Antibody recognition of a bacterial nucleotidyl transferase domain

The target is a bacterial protein containing a polymerase nucleotidyl transferase domain. The site comprises its N-terminal stretch, a helix that includes Leu74 through His86, and neighboring residues.

Target sequence: MERGTLGSRGERYNQHGDAMSNPAEVLAVLAGHLPELHTHAVSGLWVFGSAARGELRPDSDVDVLVEFDRPVSLFEFSRLRRRLEHLLGRRVDLVTRDALKPQMRERILNEAVRAA

The binder is an antibody Fv. Its heavy and light chain residues carry the prefixes H: and L:, numbered sequentially along each chain; target residues have no prefix.

Starting design: VH: EVQLVESGGGLVQPGGSLRLSCAASGFTFDDYEMNWVRQAPGKGLEWVSYITSSGSMTYYADSVKGRFTISRDNAKNSLYLQMNSLRAEDTAVYYCARAEVYYDDYLTYEYLSYWGQGTLVTVSS VL: DIVMTQSPLSLPVTPGEPASISCRSSQSLLVDDGNSLLDWYLQKPGQSPQLLIYLVSNRYSGVPDRFSGSGSGTDFTLKISRVEAEDVGVYYCMQNLKTITFGQGTRLEIK

This is the structural model for those sequences.
Amino acid sequence: MERGTLGSRGERYNQHGDAMSNPAEVLAVLAGHLPELHTHAVSGLWVFGSAARGELRPDSDVDVLVEFDRPVSLFEFSRLRRRLEHLLGRRVDLVTRDALKPQMRERILNEAVRAA
Amino acid sequence: EVQLVESGGGLVQPGGSLRLSCAASGFTFDDYEMNWVRQAPGKGLEWVSYITSSGSMTYYADSVKGRFTISRDNAKNSLYLQMNSLRAEDTAVYYCARAEVYYDDYLTYEYLSYWGQGTLVTVSS
Amino acid sequence: DIVMTQSPLSLPVTPGEPASISCRSSQSLLVDDGNSLLDWYLQKPGQSPQLLIYLVSNRYSGVPDRFSGSGSGTDFTLKISRVEAEDVGVYYCMQNLKTITFGQGTRLEIK
């Protein structure tokens, strides 16, 4: 098991011209942490946007859609986002279905790839 | 050495505005979530606001929502709290506090490891 | 909201004797891995708060080993095995499960 206190992360991944840009690798990392995701009340997790289309730029956020099996607070939500960022080595834009603009929902659901 | 220095406190009339600053040094500021926590004279601690490391998401206690705005300037290593429509119950010492992240294979958790010295805001006619 | 209730609110202690502070939450702070999201802070006279213990029982850097925390779910205890004059101040528990809320504080005084 690995434990740590996250301090600095700015320069630790600034080499990320090589950051995780492979959609299959993103999905594999997330799928490999399914038990941990369940501890955050996650019942579904999808990748969408440039990562789902294979167009992820080195400094782009990874777009992640989450579904929870119970209500979560904004702090629980923020803790999950930070954990996903740690796992992926990249910034994560984490959203729920209800947070999406209605006009964007159809496009996002059509392109989303289930990770967990 | 981690340092957080609040400033901008003072005396203001009800309905007035005030902007607090928190200058950070001794660490990479844009890696950390930041908080404001306040303490009314002779009273306990009350969390006020939270901002993510990039500034993309902000959170507020119900008592200040709609009146206070947290922001940050990562290029200046500075955290801010814009306080509008001030009320007597906002009288307090305001602390900025750095969130520290703990993690293991199953849990990611935040705690407030470093606090500034505080700046006093007095709202009185 | 999760309400944090501390007792006692005032705790006079003779130096060298133990002290115990209780904190109770209105909801369980337990998460699936068995941890409870509960911290302890100390505010010494004229100073800003400082972290003592995180995740119930982990002493923060520089905190003497006479401080210990225990508990789970809704009931938590901070113990000081042998109170020293420098331990005077107000002790707060804090939950970070849903929002952030503090207990009302326990003032430890030397009698």

All structures and effects on binding are computed estimates, untested by experiment. Each variant is compared with the best design so far.

The first swap, L:D32N, removes a negative charge from CDR-L1. The starting design has no reliably modeled placement, so L:Asp32 has no assignable partners. The swap is predicted to leave the antibody binding more tightly, and it is kept. L:Asn32 only grazes Thr39, which does little to explain the gain.

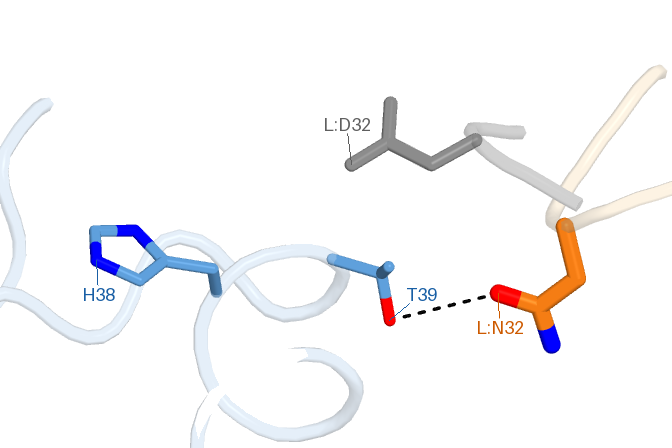
L:D32N near His38 and Thr39, with the old side chain gray, the new one orange and target residues blue. The close-ups each come from a single predicted structure, whose polar contacts are dashed; the text goes by what most predictions agree on, which may be fewer bonds.

H:E33H replaces a CDR-H1 glutamate that forms salt bridges with Arg81 and Arg82. The prediction is a far worse binder, and the swap is dropped. The antibody no longer docks convincingly, presumably because a mostly neutral histidine cannot balance these arginines.

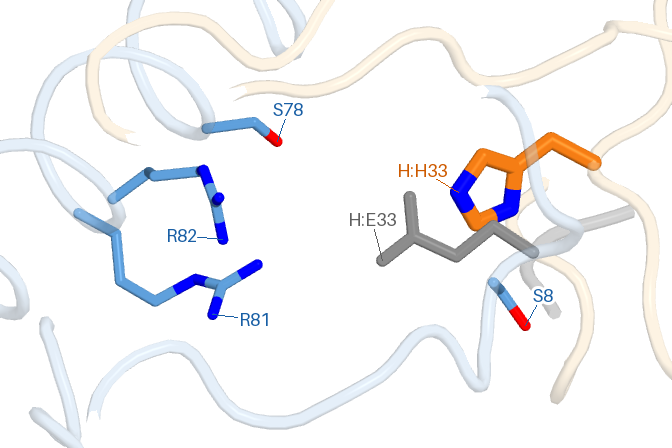
H:E33H with Ser78, Arg81 and Arg82.

H:Y32F takes the hydroxyl from a CDR-H1 tyrosine resting against Gly7. The variant shows essentially unchanged predicted binding and is not adopted. H:Phe32 brushes Ser8, and the hydroxyl appears dispensable.

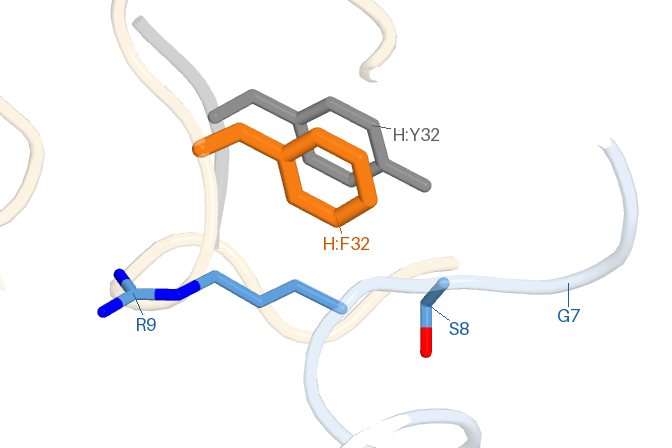
H:Y32F with Gly7, Ser8 and Arg9.

H:S53D alters a CDR-H2 serine in marginal contact with Arg9. The variant is predicted to bind more tightly and becomes the best design so far. H:Asp53 forms salt bridges with Arg9 and Arg82, while H:Asp104 gains one with Arg3 and H:Tyr59 engages Leu74 and Ser78. A carboxylate likely suits this cluster of positive charge.

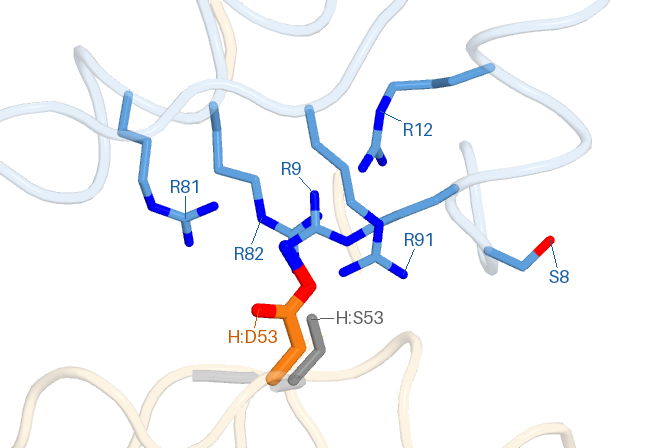
H:S53D with Arg9, Arg12, Arg81, Arg82 and Arg91.

H:V101S changes a CDR-H3 valine that lies against Leu6 and shares a backbone hydrogen bond with it. In the model, this variant seems to bind less strongly, so valine stays. Serine barely reaches Leu6 and Arg82, and despite new contacts elsewhere, the H:Asp53 bridge to Arg82 is lost. Valine's nonpolar, strand-favoring side chain may steady the pairing with Leu6.

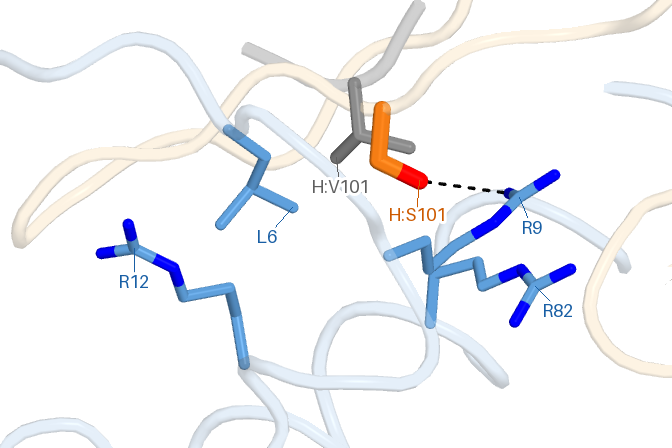
H:V101S with Leu6 and Arg82.

In H:D104S, the outgoing CDR-H3 aspartate packs against Arg3, forms a salt bridge with it, and hydrogen-bonds through its backbone to Arg83. Predicted binding is much weaker, and the swap is rejected. No dependable complex emerges, suggesting that the aspartate helps hold the loop against the N-terminal stretch.

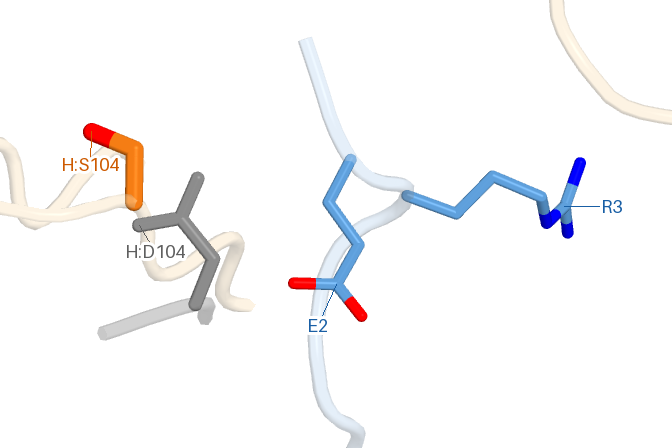
H:D104S with Glu2 and Arg3.

H:L107I moves the branch point of a CDR-H3 residue whose backbone hydrogen-bonds to Arg83. The swap is expected to tighten binding and is carried forward. That bond persists, and H:Tyr32 gains one to the Ser8 backbone. Isoleucine may favor a useful loop shape, although its own contacts reveal no advantage.

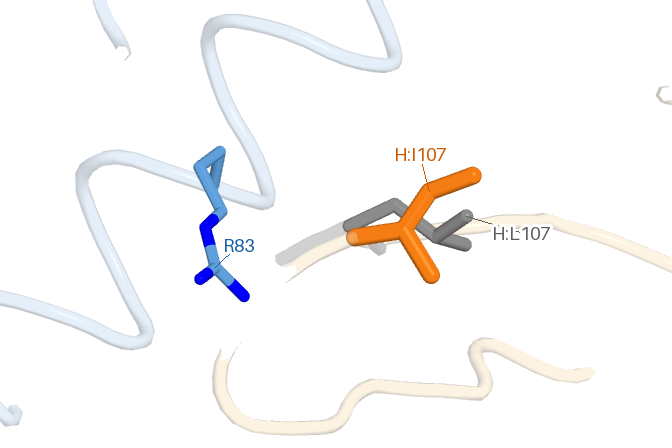
H:L107I with Arg83.

H:S54R lengthens a CDR-H2 residue with no lasting target contact. The change is predicted to be about neutral and is set aside. H:Arg54 forms a salt bridge with Asp61 but lies against the positive Arg91, so attraction and repulsion may cancel.

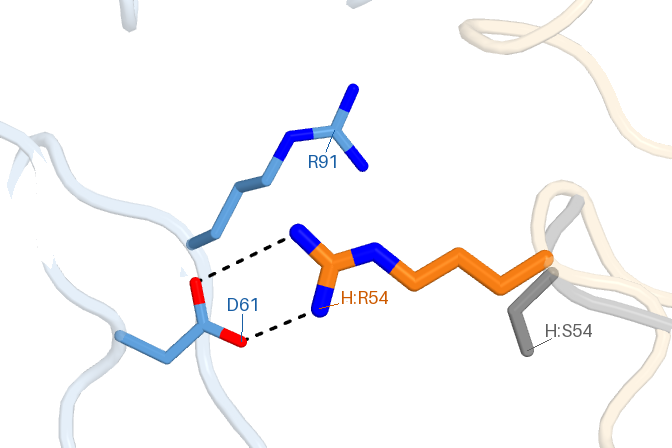
H:S54R with Asp61 and Arg91.

H:D105S replaces a CDR-H3 aspartate that packs against Met1 and Glu2 and hydrogen-bonds to the Glu2 backbone, despite their like charges. Its own backbone bonds to Glu2 and Arg83. The variant shows reduced predicted binding and is discarded. Serine keeps the bonds made by its backbone but loses the side-chain contacts, which apparently outweigh the repulsion. L:Leu37 also parts from Arg79.

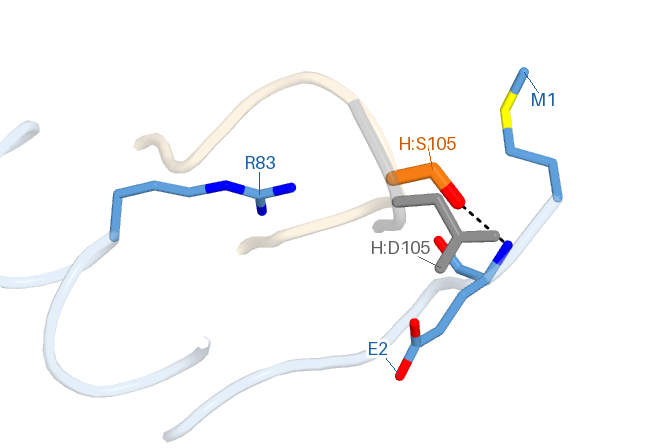
H:D105S with Met1, Glu2 and Arg83.

H:D105F puts an aromatic ring in place of the same aspartate beside Met1 and Glu2. This variant is expected to bind far more loosely, so aspartate remains. Phenylalanine retains only the backbone bond to Arg83, and H:Ile107 and H:Thr108 lose their hydrogen bonds to that arginine. Its bulk probably displaces the loop.

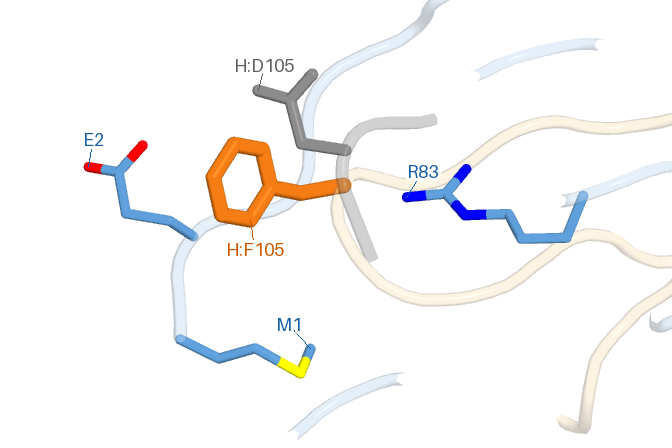
H:D105F with Met1, Glu2 and Arg83.

H:Y106R exchanges a CDR-H3 tyrosine that leans on Met1. It seems to bind about as strongly in the model, and the best design so far stands. H:Arg106 only skims Glu36 and Arg83, suggesting that the ring's contact with Met1 contributes little.

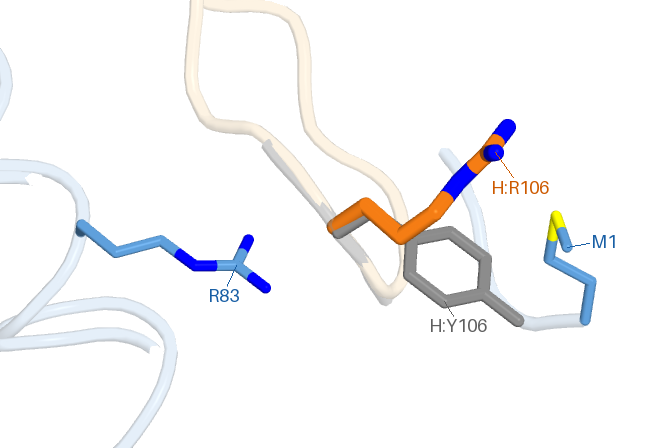
H:Y106R with Met1 and Arg83.

H:E110N shortens and neutralizes a CDR-H3 glutamate that lightly touches Ser78 and Arg82. Computed binding is stronger, and the swap is retained. H:Asn110 has no stable partner on the target, while the H:Tyr32 bond to Ser8 and the packing of H:Asp105 on Glu2 disappear. These contacts leave the improvement unexplained.

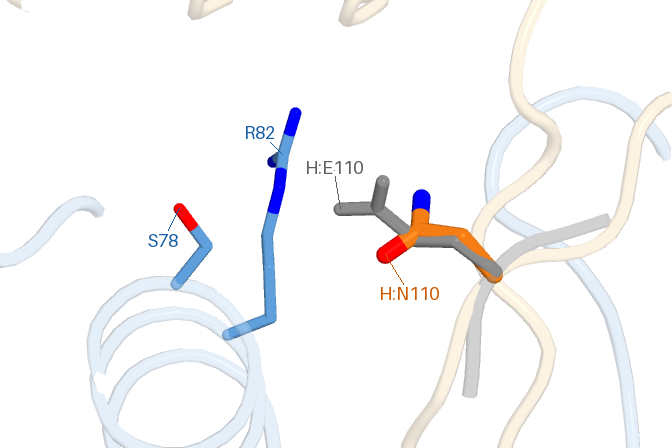
H:E110N with Ser78 and Arg82.

H:Y32S+H:Y106R replaces tyrosines that, respectively, hydrogen-bond to the Gly7 backbone and rest on Met1. Together the swaps are predicted to give tighter binding, and both are kept. H:Ser32 grazes Arg82, H:Arg106 grazes Glu36 and Arg83, and H:Asp105 no longer sits close to the charge of Glu2. That relief may help. H:Y106R alone was about neutral in an earlier background, but H:Y32S is untested alone, so the credit belongs to the pair.

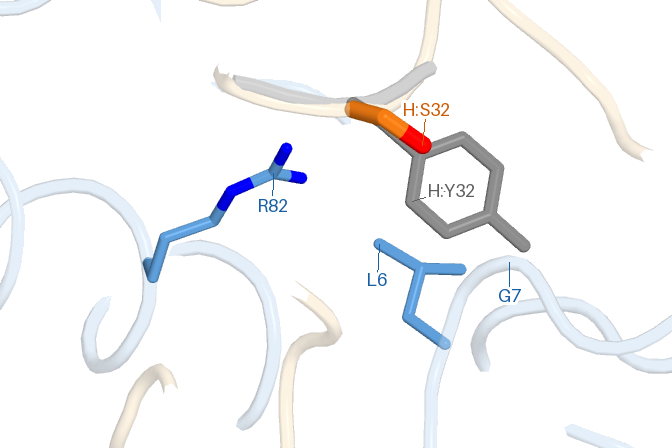
H:Y32S with Leu6, Gly7 and Arg82.

H:S54R is tried in this new background, where the serine still lacks a steady partner. The prediction is a worse binder, and serine stays. Arginine forms salt bridges with Asp61 and Glu85 and bonds to the Val92 backbone, but approaches both Arg81 and Arg91, while H:Tyr50 loses its packing on Leu74. Repulsion and lost packing plausibly now outweigh the attractions.

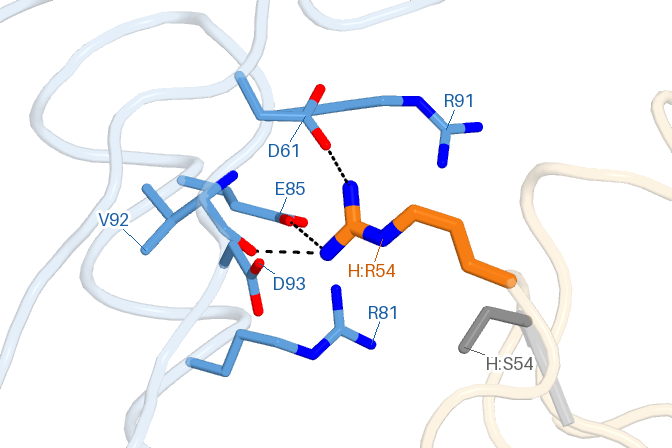
H:S54R with Asp61, Arg81, Glu85, Arg91 and Val92.

H:V101S+H:S113A combines swaps in CDR-H3. The valine pairs with the Leu6 backbone and packs on Leu6 and Arg82; H:Ser113 makes no persistent target contact. The variant shows greatly reduced predicted binding and is not kept. H:Ser101 touches Leu6 without the backbone bond, and H:Ala113 stays clear of the target. CDR-H1 gains contacts, but H:Trp47 leaves Phe75 and H:Met57 leaves Leu74. The loss agrees with the earlier H:V101S result, although H:S113A may contribute.

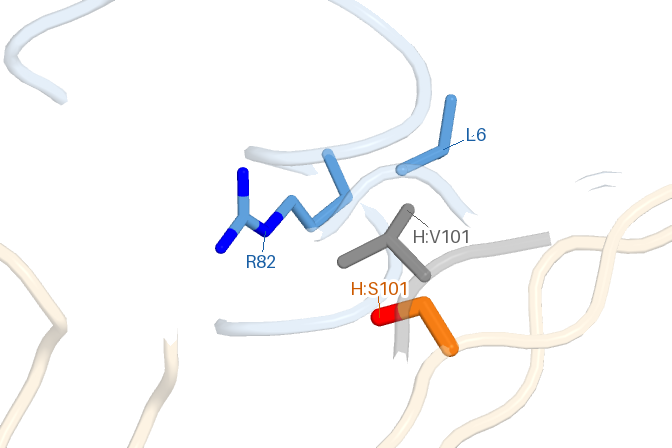
H:V101S with Leu6 and Arg82.

The best design overall carries L:D32N+H:Y32S+H:S53D+H:Y106R+H:L107I+H:E110N. It is predicted to bind far better than the starting design, with a confidently modeled interface.

Final design: VH: EVQLVESGGGLVQPGGSLRLSCAASGFTFDDSEMNWVRQAPGKGLEWVSYITDSGSMTYYADSVKGRFTISRDNAKNSLYLQMNSLRAEDTAVYYCARAEVYYDDRITYNYLSYWGQGTLVTVSS VL: DIVMTQSPLSLPVTPGEPASISCRSSQSLLVNDGNSLLDWYLQKPGQSPQLLIYLVSNRYSGVPDRFSGSGSGTDFTLKISRVEAEDVGVYYCMQNLKTITFGQGTRLEIK

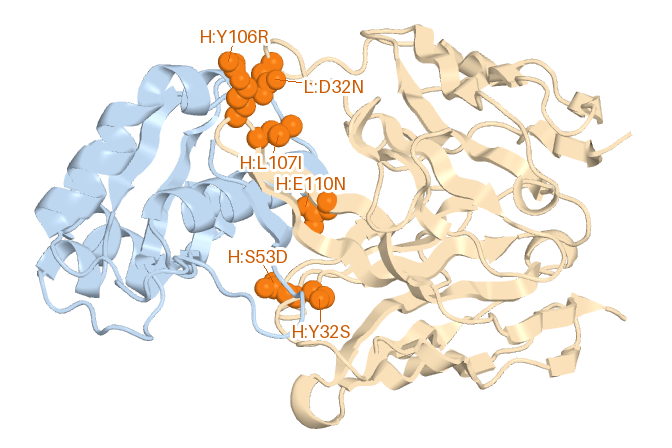
The final complex, with the target pale blue, the binder pale orange and side chains changed from the start as orange spheres.

The predictions favor carboxylates facing the target's arginines. In the final model, H:Glu33 and H:Asp53 pair with Arg81 and Arg82, H:Asp53 also reaches Arg91, and H:Asp31 pairs with Arg12 and Arg91. Along the N-terminal stretch, they favor backbone pairing by CDR-H3, with nonpolar H:Val101 at Leu6, H:Tyr103 at Gly4, and aspartates at H:104 and H:105 beside Arg3 and Glu2. H:Ile107 and H:Thr108 hold Arg83. The hydrophobic patch of Leu74, Phe75 and Phe77 is covered by aromatic and nonpolar side chains, namely H:Trp47, H:Tyr50, H:Met57, H:Tyr59 and L:Ile100, though no variant tests these directly.

Acid is not favored everywhere, since neutral asparagine fares better at L:32 and H:110. The changes to avoid are removing the carboxylate at H:33, H:104 or H:105, adding bulk at H:105, placing serine at H:101, and bringing an arginine at H:54 into the target's own cluster of positive charge.